A phenylalanine on the target's last helix was the most distinctive feature of this site: a broad aromatic face with acidic residues close by. The target was a histidine kinase from Caballeronia, and the sequence used may be only one domain of it. The binder was a nanobody, which reaches its target mainly through three variable loops, CDR1, CDR2 and CDR3. Wherever this note speaks of an effect on binding, it means something calculated, not observed at the bench, and the structures are models too. Whether any of these designs binds in reality is unknown.

Target sequence: MLLANADKALGESLSSLFALKGFSTDFALDVTSVRTIVRSWKPQVTFLDTRIGGCGNYALVRELRVLNGDRSGVIIAMSSFLPEEPVHLLKEAGYDGHCRRPCAVWQMTDLLEEFFAPGPGSAR
Starting binder sequence: QVQLVESGGGSVQAGGSLRLSCAASGSSVSDLYMGWYRQAPGKQRELVAAIINDRNIRYADFVKGRFTISRDNAKNTVYLQMNSLKPEDTAVYYCKALILFNDGYGDDNNYWGQGTQVTVSS

A model of the two together, with the target as the first chain:
């Protein structure tokens, strides 16, 4: 999974937590890094802060959907600040969900465990 | 408020097939995470199959090749086609929904159906 947030300390802390749970995790601080990682690593889920590139990152998400098609995975908007981006614009750009503020760690953990948890045969 | 109603459970002999249905109301299935879970007596509830959109489908390792999850947006329903059933598939099967776009409601994004019994005899 990819965590995209300008807050480096938060990104490092969450990445360490999820690595201890057995997830392959990386983080990105800017739009350029998000593009590079998604293109090469093809994460199954991306948590993308709506402010990392400004104004909901709509162009970035549309780009990711065109470049990777079905391999672009699941993209979840994270809202760190008010006002939050309108849900209809998030949907139109191609986001699959919205982790509403406060986007608590337990909400991230629940989503990851239900869909992207390592399978029974995964050695981690 | 999302409500989920399961149907299609029953008794079948080993090697048989069943199709479970989960009819949703209160939200479109295209805006939901939808999953099938099962719980056998004395065991923990476990994921069987899940669907977010046509691009993101997951099957548990024990199910690969035998079961198929699908959805019908016109009927607002998600299906689990279960083929080549084995006695170890005997369990109560639950439908679960998670709202992926939650724009003003509290933290309660998870909805469960009541469950449907599947019994596979030797």
């Amino acid at each position: 999974m990819l965590l995209a947030n300008a807050d480096k300390a938060l990104g490092e802390s969450l990445s360490s937590l999820f690595a201890l749970k057995g997830f392959s995790t990386d983080f990105a601080l800017d739009v350029t890094s998000v593009r590079t990682i998604v293109r090469s690593w093809k994460p199954q889920v991306t948590f993308l802060d709506t402010r990392i590139g400004g104004c909901g990152n709509y162009a970035l998400v549309r780009e990711l959907r065109v470049l990777n098609g079905d391999r672009s995975g699941v993209i979840i908007a994270m809202s760190s600040f008010l006002p939050e981006e309108p849900v209809h614009l998030l949907k139109e750009a191609g986001y699959d969900g919205h982790c509403r503020r406060p986007c608590a760690v337990w909400q991230m953990t629940d989503l990851l465990e239900e869909f992207f948890a390592p399978g029974p045969g995964s050695a981690r | 408020q999302v409500q989920l109603v399961e149907s299609g459970g029953g008794s079948v002999q080993a090697g048989g097939s069943l199709r479970l249905s989960c009819a949703a109301s209160g939200s479109s299935v295209s805006d939901l995470y939808m999953g099938w879970y099962r719980q056998a007596p004395g065991k923990q509830r476990e994921l069987v199959a899940a669907i977010i959109n046509d691009r993101n489908i997951r099957y548990a390792d024990f199910v690969k090749g035998r079961f198929t999850i699908s959805r019908d947006n016109a009927k607002n329903t998600v299906y689990l086609q279960m083929n080549s059933l084995k006695p170890e598939d005997t369990a109560v099967y639950y439908c679960k929904a998670l709202i992926l776009f939650n724009d003003g409601y509290g933290d309660d994004n998870n909805y469960w159906g009541q469950g449907t019994q599947v019994t596979v005899s030797s």

Residues are numbered sequentially along each chain, not by an antibody scheme. The phenylalanine was target Phe115. In the starting model it was met by binder Tyr33 (CDR1) and by Ala50, Ile52, Asn56 and Arg58 (CDR2). Nearby, binder Asp31 and Lys96 formed salt bridges with target Lys91 and Glu114, and binder Arg55 formed one with target Asp96. From CDR3, binder Phe101 reached a pocket lined by target Val87, Lys91, Tyr95, Asp96, Gly97 and His98. Each variant below was compared with the baseline, the best-ranked design up to that point.

## Variant 1: Gly106 to Asn

Gly106 sat late in CDR3 and made no steady contact with the target. The swap gave this position a polar side chain. It was predicted to be tolerated, with a rank about equal to the baseline, which stayed in place. Asn106 made no steady contact either. Nearby, binder Tyr105 came to rest against target Arg100, while the Arg55 salt bridge with target Asp96 disappeared. A side chain that does not engage the target probably has little to change.

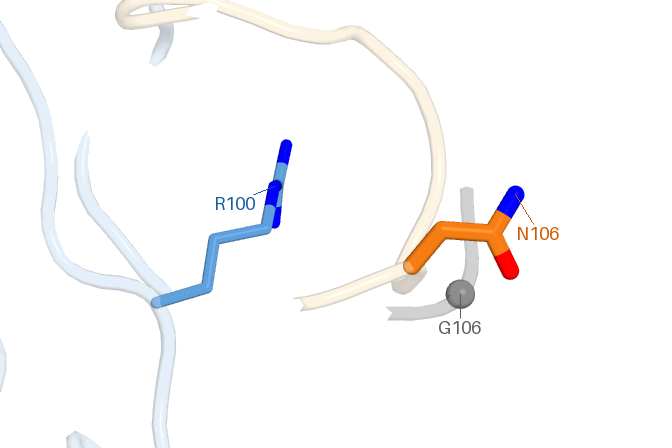
Close-up of the Gly106 to Asn swap near target Arg100, with the old side chain in gray, the new one in orange and target residues in blue. The close-ups each come from a single predicted structure, whose polar contacts are dashed; the discussion ignores those that don't recur across predictions.

## Variant 2: Asp107 to Thr

Asp107, the next residue in CDR3, only grazed target Trp106. The swap replaced its negative charge with a small, neutral, polar group. In the prediction it came out level with the baseline, which was kept. Thr107 grazed Trp106 just as lightly. The backbone of binder Asn102 gained a hydrogen bond to target His98, and the Arg55 salt bridge with Asp96 was lost. The charge at 107 had no partner on the target, which may be why removing it mattered little.

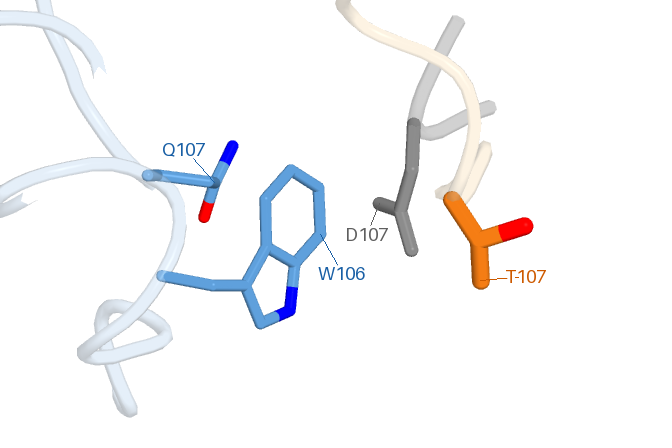
Close-up of the Asp107 to Thr swap beside target Trp106 and Gln107.

## Variant 3: Arg58 to Tyr

Arg58, in CDR2, lay against target Phe115, and its side chain hydrogen-bonded to the backbone of target Phe115 and Ala117. The swap exchanged a long, positively charged side chain for an aromatic one. It was predicted to be strongly damaging, ranking far worse, and the baseline did not change. The model could not place the new complex reliably, so no contacts can be quoted for Tyr58. A likely factor is the loss of arginine's charge and its several hydrogen-bonding groups.

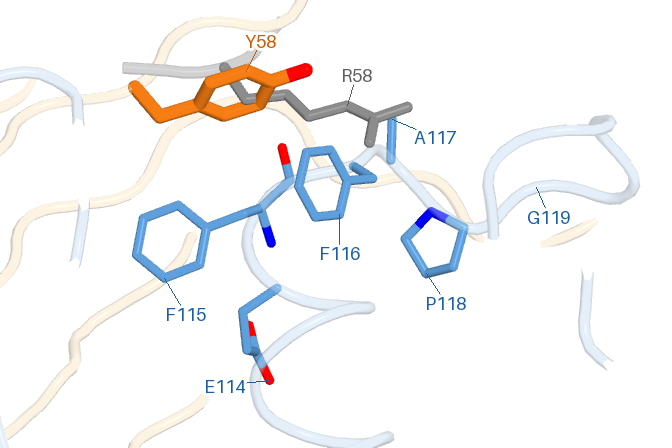
Close-up of the Arg58 to Tyr swap near target Glu114, Phe115, Phe116, Ala117, Pro118 and Gly119.

## Variant 4: Leu98 to Phe

Leu98, early in CDR3, had only marginal contact with target Leu111. The swap kept the position hydrophobic but made it larger and aromatic. It was predicted to boost binding, and the design carrying Phe98 became the new baseline. Phe98 nestled against target Met108 and Leu111. The greater hydrophobic surface probably suited this greasy patch better.

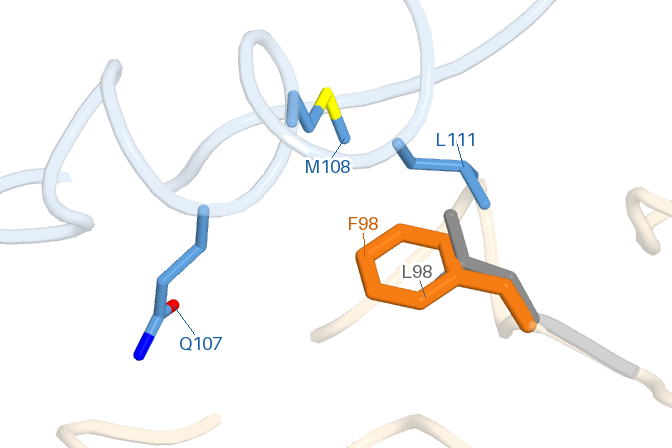
Close-up of the Leu98 to Phe swap beside target Gln107, Met108 and Leu111.

## Variant 5: Tyr33 to Lys

In the new baseline, Tyr33 of CDR1 rested on target Leu111 and Phe115. The swap replaced an aromatic ring with a flexible, positively charged chain. It was predicted to diminish binding, and Tyr33 was retained. Lys33 did form a salt bridge with target Glu114 and a hydrogen bond to that residue's backbone. But the whole binder shifted, and binder Tyr37 lost a hydrogen bond to Glu114, Ala50 its contact with Phe115, and Ile52 its contact with target Val74. The charge pairing is sensible chemistry, so the contacts do not clearly explain the lower rank.

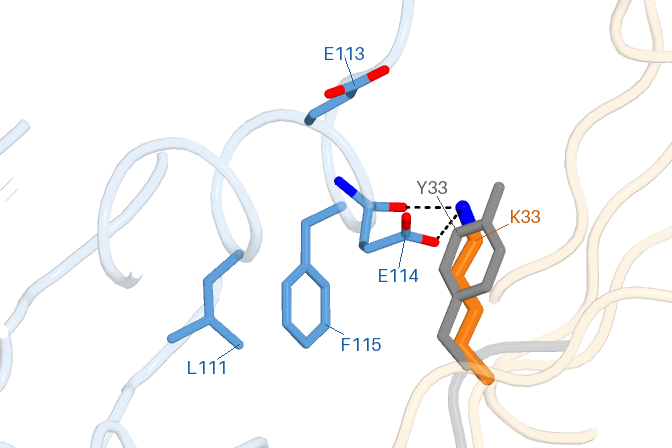
Close-up of the Tyr33 to Lys swap near target Leu111, Glu113, Glu114 and Phe115.

## Variant 6: Leu100 to Asn with Tyr105 to Phe

Two CDR3 residues changed together. Leu100 shared a backbone-to-backbone hydrogen bond with target His98, and Tyr105 sat against target Pro102. The first swap turned a hydrophobic side chain polar; the second removed a hydroxyl group. The pair ranked far worse, and neither was carried forward. Asn100 kept the backbone bond and added a side-chain hydrogen bond to the backbone of target Asp96, while Phe105 merely brushed target Arg100. The binder also moved, and Arg55 traded its salt bridge with Asp96 for one with target Asp70. The loss cannot be assigned to either swap alone, though placing a polar group at 100 may have cost hydrophobic contact.

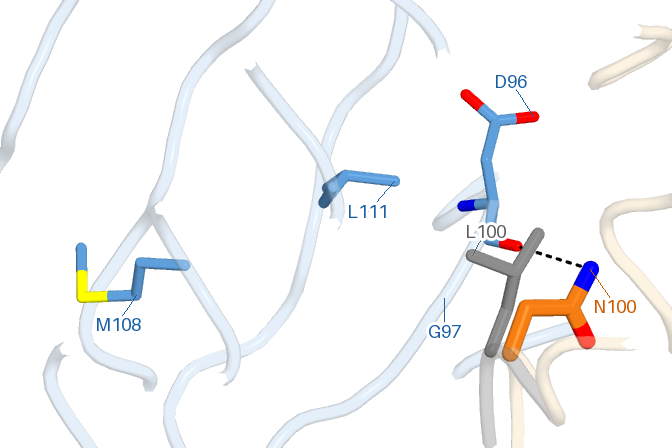
Close-up of the Leu100 to Asn swap near target Asp96, Gly97, Met108 and Leu111.

## Variant 7: Phe101 to Trp with Asn102 to Pro

This was another CDR3 pair. Phe101 filled the pocket described at the outset, and Asn102 made only light contact with target His98, Arg100 and Cys103. The swaps put a larger aromatic at 101 and a rigid proline at 102. Together they came out ahead in the prediction, so Trp101 and Pro102 both joined the baseline. Trp101 kept every pocket contact, added target Leu90, and hydrogen-bonded through its side chain to the backbone of Asp96. Pro102 lay on His98, with backbone hydrogen bonds to His98 and Arg100. The bigger ring plausibly filled the pocket better, but this result did not separate the two contributions.

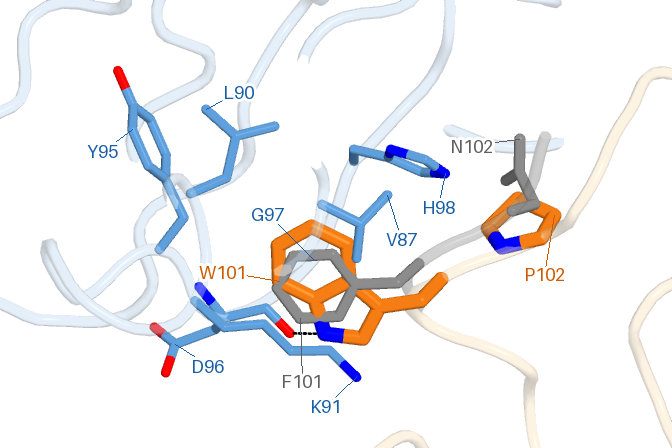
Close-up of the Phe101 to Trp and Asn102 to Pro swaps around target Val87, Leu90, Lys91, Tyr95, Asp96, Gly97 and His98.

## Variant 8: Pro102 to Leu

The newly installed binder Pro102, touching target His98 and Arg100 as just described, was replaced by leucine, which is also hydrophobic but more flexible. The variant ranked worse, and Pro102 stayed. Leu102 kept the backbone hydrogen bond to His98 but lost the one to Arg100, along with the close contact on His98. Since leucine is hydrophobic too, greasiness alone was probably not what mattered here; proline's rigidity may have helped.

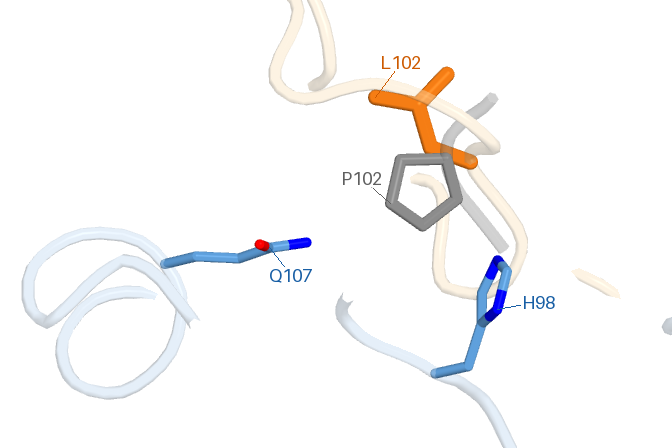
Close-up of the Pro102 to Leu swap near target His98 and Gln107.

## Variant 9: Ile51 to Met

Ile51, in CDR2, made slight contact with target Phe115. The swap exchanged one hydrophobic side chain for another of similar size. It was predicted to be tolerated, leaving the baseline as it was. Met51 touched Phe115 just as slightly, and binder Arg58 gained a hydrogen bond to the backbone of target Phe116. So conservative a change at the margin of the contact would be expected to matter little.

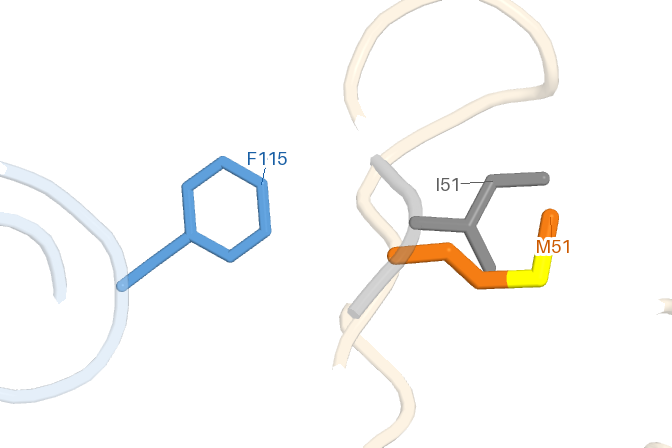
Close-up of the Ile51 to Met swap beside target Phe115.

## Variant 10: Asp103 to Met

Asp103, in CDR3, contacted the target through its backbone, with a hydrogen bond to target Arg100. The swap replaced a negative charge with a long hydrophobic chain. Its predicted rank was about equal to the baseline's, which was kept. Met103 reached target His98, Cys99, Gln107 and Leu111, and its backbone bonded to His98 and Gln107. In exchange, binder Pro102 lost both of its backbone hydrogen bonds. New hydrophobic contact and lost hydrogen bonds may have roughly cancelled out.

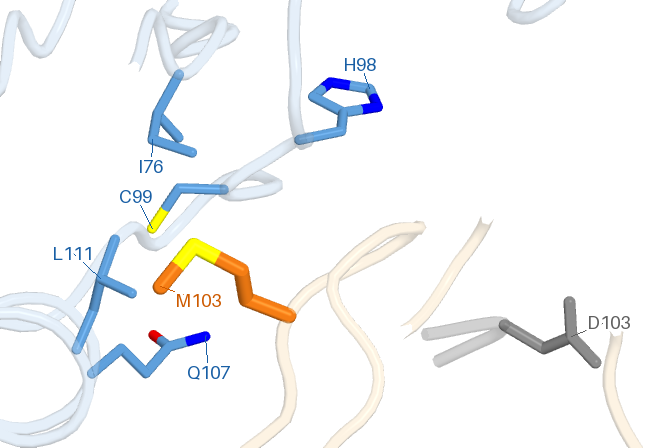
Close-up of the Asp103 to Met swap, with the old binder laid onto the new pose, near target Ile76, His98, Cys99, Gln107 and Leu111.

## Variant 11: Arg58 to Val

Arg58 still hydrogen-bonded to the backbone of target Phe115 and Ala117, and lay against Phe115 and Phe116. This swap put a short, uncharged side chain in its place. It was predicted to be damaging, and arginine was retained. Val58 made no steady contact with the target, and neighboring binder residues Ala50, Arg55 and Asn56 each lost one. Valine's side chain cannot form hydrogen bonds, and like tyrosine it lacks arginine's charge.

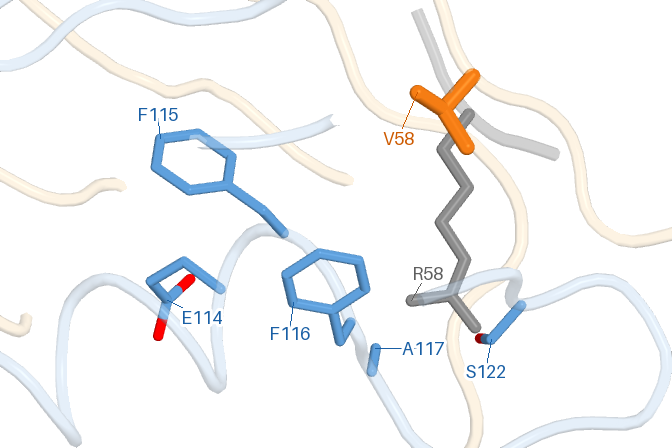
Close-up of the Arg58 to Val swap near target Glu114, Phe115, Phe116, Ala117 and Ser122.

## Variant 12: Pro102 to Gly

Binder Pro102, with its contacts to target His98 and Arg100, was next exchanged for glycine, the smallest and most flexible residue. The variant came out behind in the prediction, and proline remained. Gly102 kept only the backbone hydrogen bond to His98, and binder Asp103 lost its own to Arg100. Lost rigidity, together with lost surface, is a reasonable explanation.

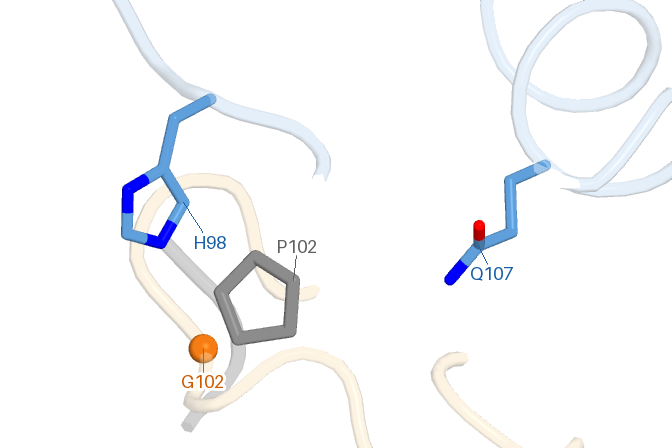
Close-up of the Pro102 to Gly swap near target His98 and Gln107.

## Variant 13: Arg55 to Asp

Arg55, in CDR2, lay against target Asp70 in this baseline. The swap reversed its charge. It ranked worse, so Arg55 stayed. Asp55 still sat beside Asp70, and binder Arg58 lost its hydrogen bond to the backbone of Ala117. Two negative charges side by side would be expected to repel.

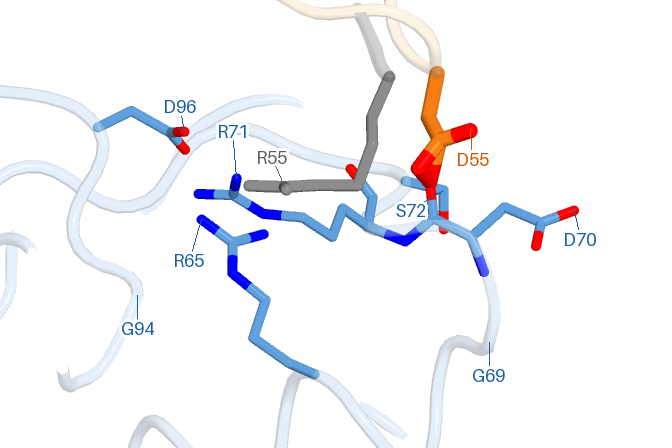
Close-up of the Arg55 to Asp swap near target Arg65, Gly69, Asp70, Arg71, Ser72, Gly94 and Asp96.

## Variant 14: Tyr33 to Met

Tyr33 now touched target Glu114 and Phe115. The swap replaced its ring with a flexible hydrophobic chain. It was predicted to be tolerated, neither gaining nor losing appreciably, and the baseline stood. Met33 lay against target Leu111 and Phe115, while Arg58 lost its bond to Ala117. Continued hydrophobic contact with Phe115 may explain the even result.

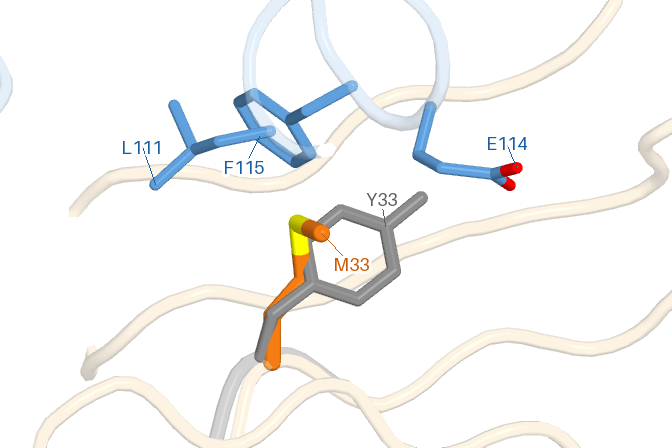
Close-up of the Tyr33 to Met swap near target Leu111, Glu114 and Phe115.

## Variant 15: Tyr33 to Trp with Pro102 to Gln

Tyr33, on target Glu114 and Phe115, became a larger aromatic, while binder Pro102, on target His98, became a flexible polar residue. The pair was predicted to diminish binding, and neither swap was kept. The binder shifted: Trp33 moved onto target Val74 and Ile76, Gln102 only skimmed Arg100, and Arg58 lost its contacts with Phe115 and Ala117. The two effects cannot be separated, although losing proline had also lowered the rank in the leucine and glycine variants.

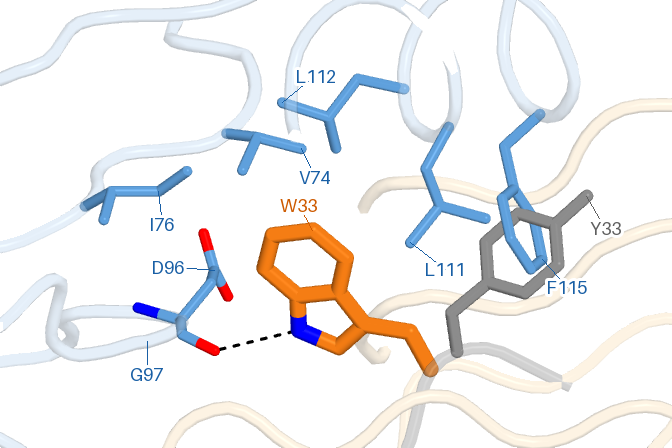
Close-up of the Tyr33 to Trp swap near target Val74, Ile76, Asp96, Gly97, Leu111, Leu112 and Phe115.

## Variant 16: Asn56 to Ala

Asn56, in CDR2, rested on target Val74. The swap trimmed it to a small, nonpolar side chain. The prediction placed it level with the baseline, which was unchanged. Ala56 touched Phe115 instead, and Arg55 lost its contact with Asp70. Asn56 had made no hydrogen bond to the target, so little polar contact was given up.

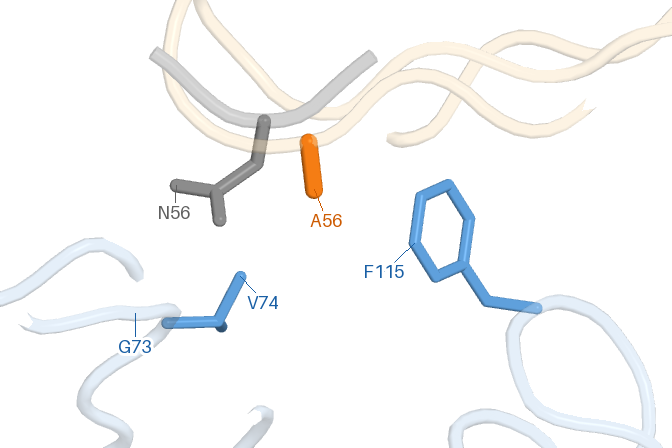
Close-up of the Asn56 to Ala swap near target Gly73, Val74 and Phe115.

## Variant 17: Tyr33 to Lys

The lysine swap was made again, now in a baseline that carried Trp101 and Pro102. Tyr33 touched target Glu114 and Phe115 beforehand. This time the swap was predicted to be advantageous, and Lys33 entered the baseline. It formed the salt bridge with Glu114 and the hydrogen bond to its backbone, and also lay against Phe115. Binder Phe98 reached Glu114 and Leu100 reached Phe115. The contacts lost by Tyr37, Ala50 and Ile52 were the same as before, so they do not explain the reversal. The changed CDR3 was the only sequence difference between the two baselines, and this time the binder held its position.

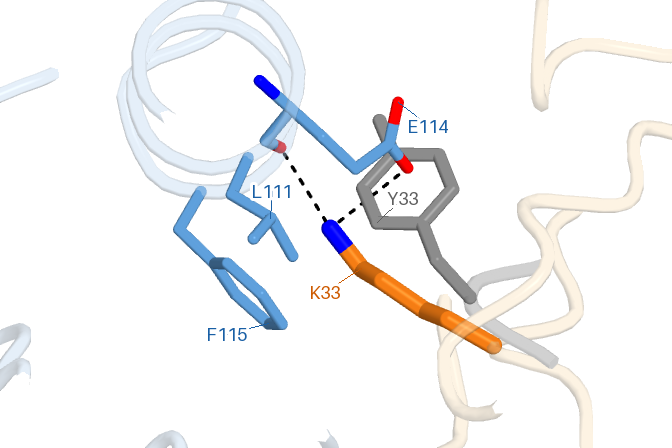
Close-up of the Tyr33 to Lys swap, made alongside Trp101 and Pro102, near target Leu111, Glu114 and Phe115.

## The final design

The best-ranked design carried Lys33, Phe98, Trp101 and Pro102, and was predicted to bind far better than the start.

Final binder sequence: QVQLVESGGGSVQAGGSLRLSCAASGSSVSDLKMGWYRQAPGKQRELVAAIINDRNIRYADFVKGRFTISRDNAKNTVYLQMNSLKPEDTAVYYCKAFILWPDGYGDDNNYWGQGTQVTVSS

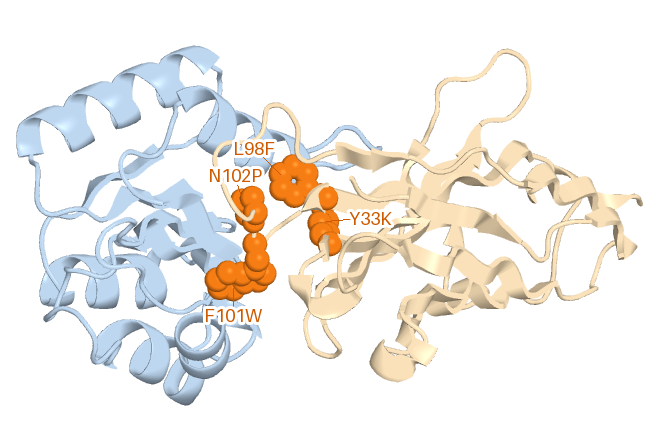
The whole final complex, with the target in pale blue, the binder in pale orange and the side chains that differ from the start as orange spheres.

## What this target wants from a binder

The predictions favored a large aromatic at binder 101 for the pocket between target Val87 and His98, though tryptophan was tried only together with Pro102. With Trp101 present, proline at 102 ranked above leucine and glycine. At 98, phenylalanine suited the hydrophobic patch around target Leu111 better than leucine did.

Position 33 depended on its surroundings. Lysine, facing target Glu114, was favored only once Trp101 and Pro102 were in place; methionine merely matched tyrosine.

In CDR2, the predictions favored keeping arginine at 58, where both tyrosine and valine ranked lower, and avoiding a negative charge at 55, close to target Asp70. Changing Leu100 and Tyr105 together also looked unwise, though which one mattered is unresolved. The single swaps tried at 51, 56, 103, 106 and 107 made little predicted difference, so those positions appear more forgiving.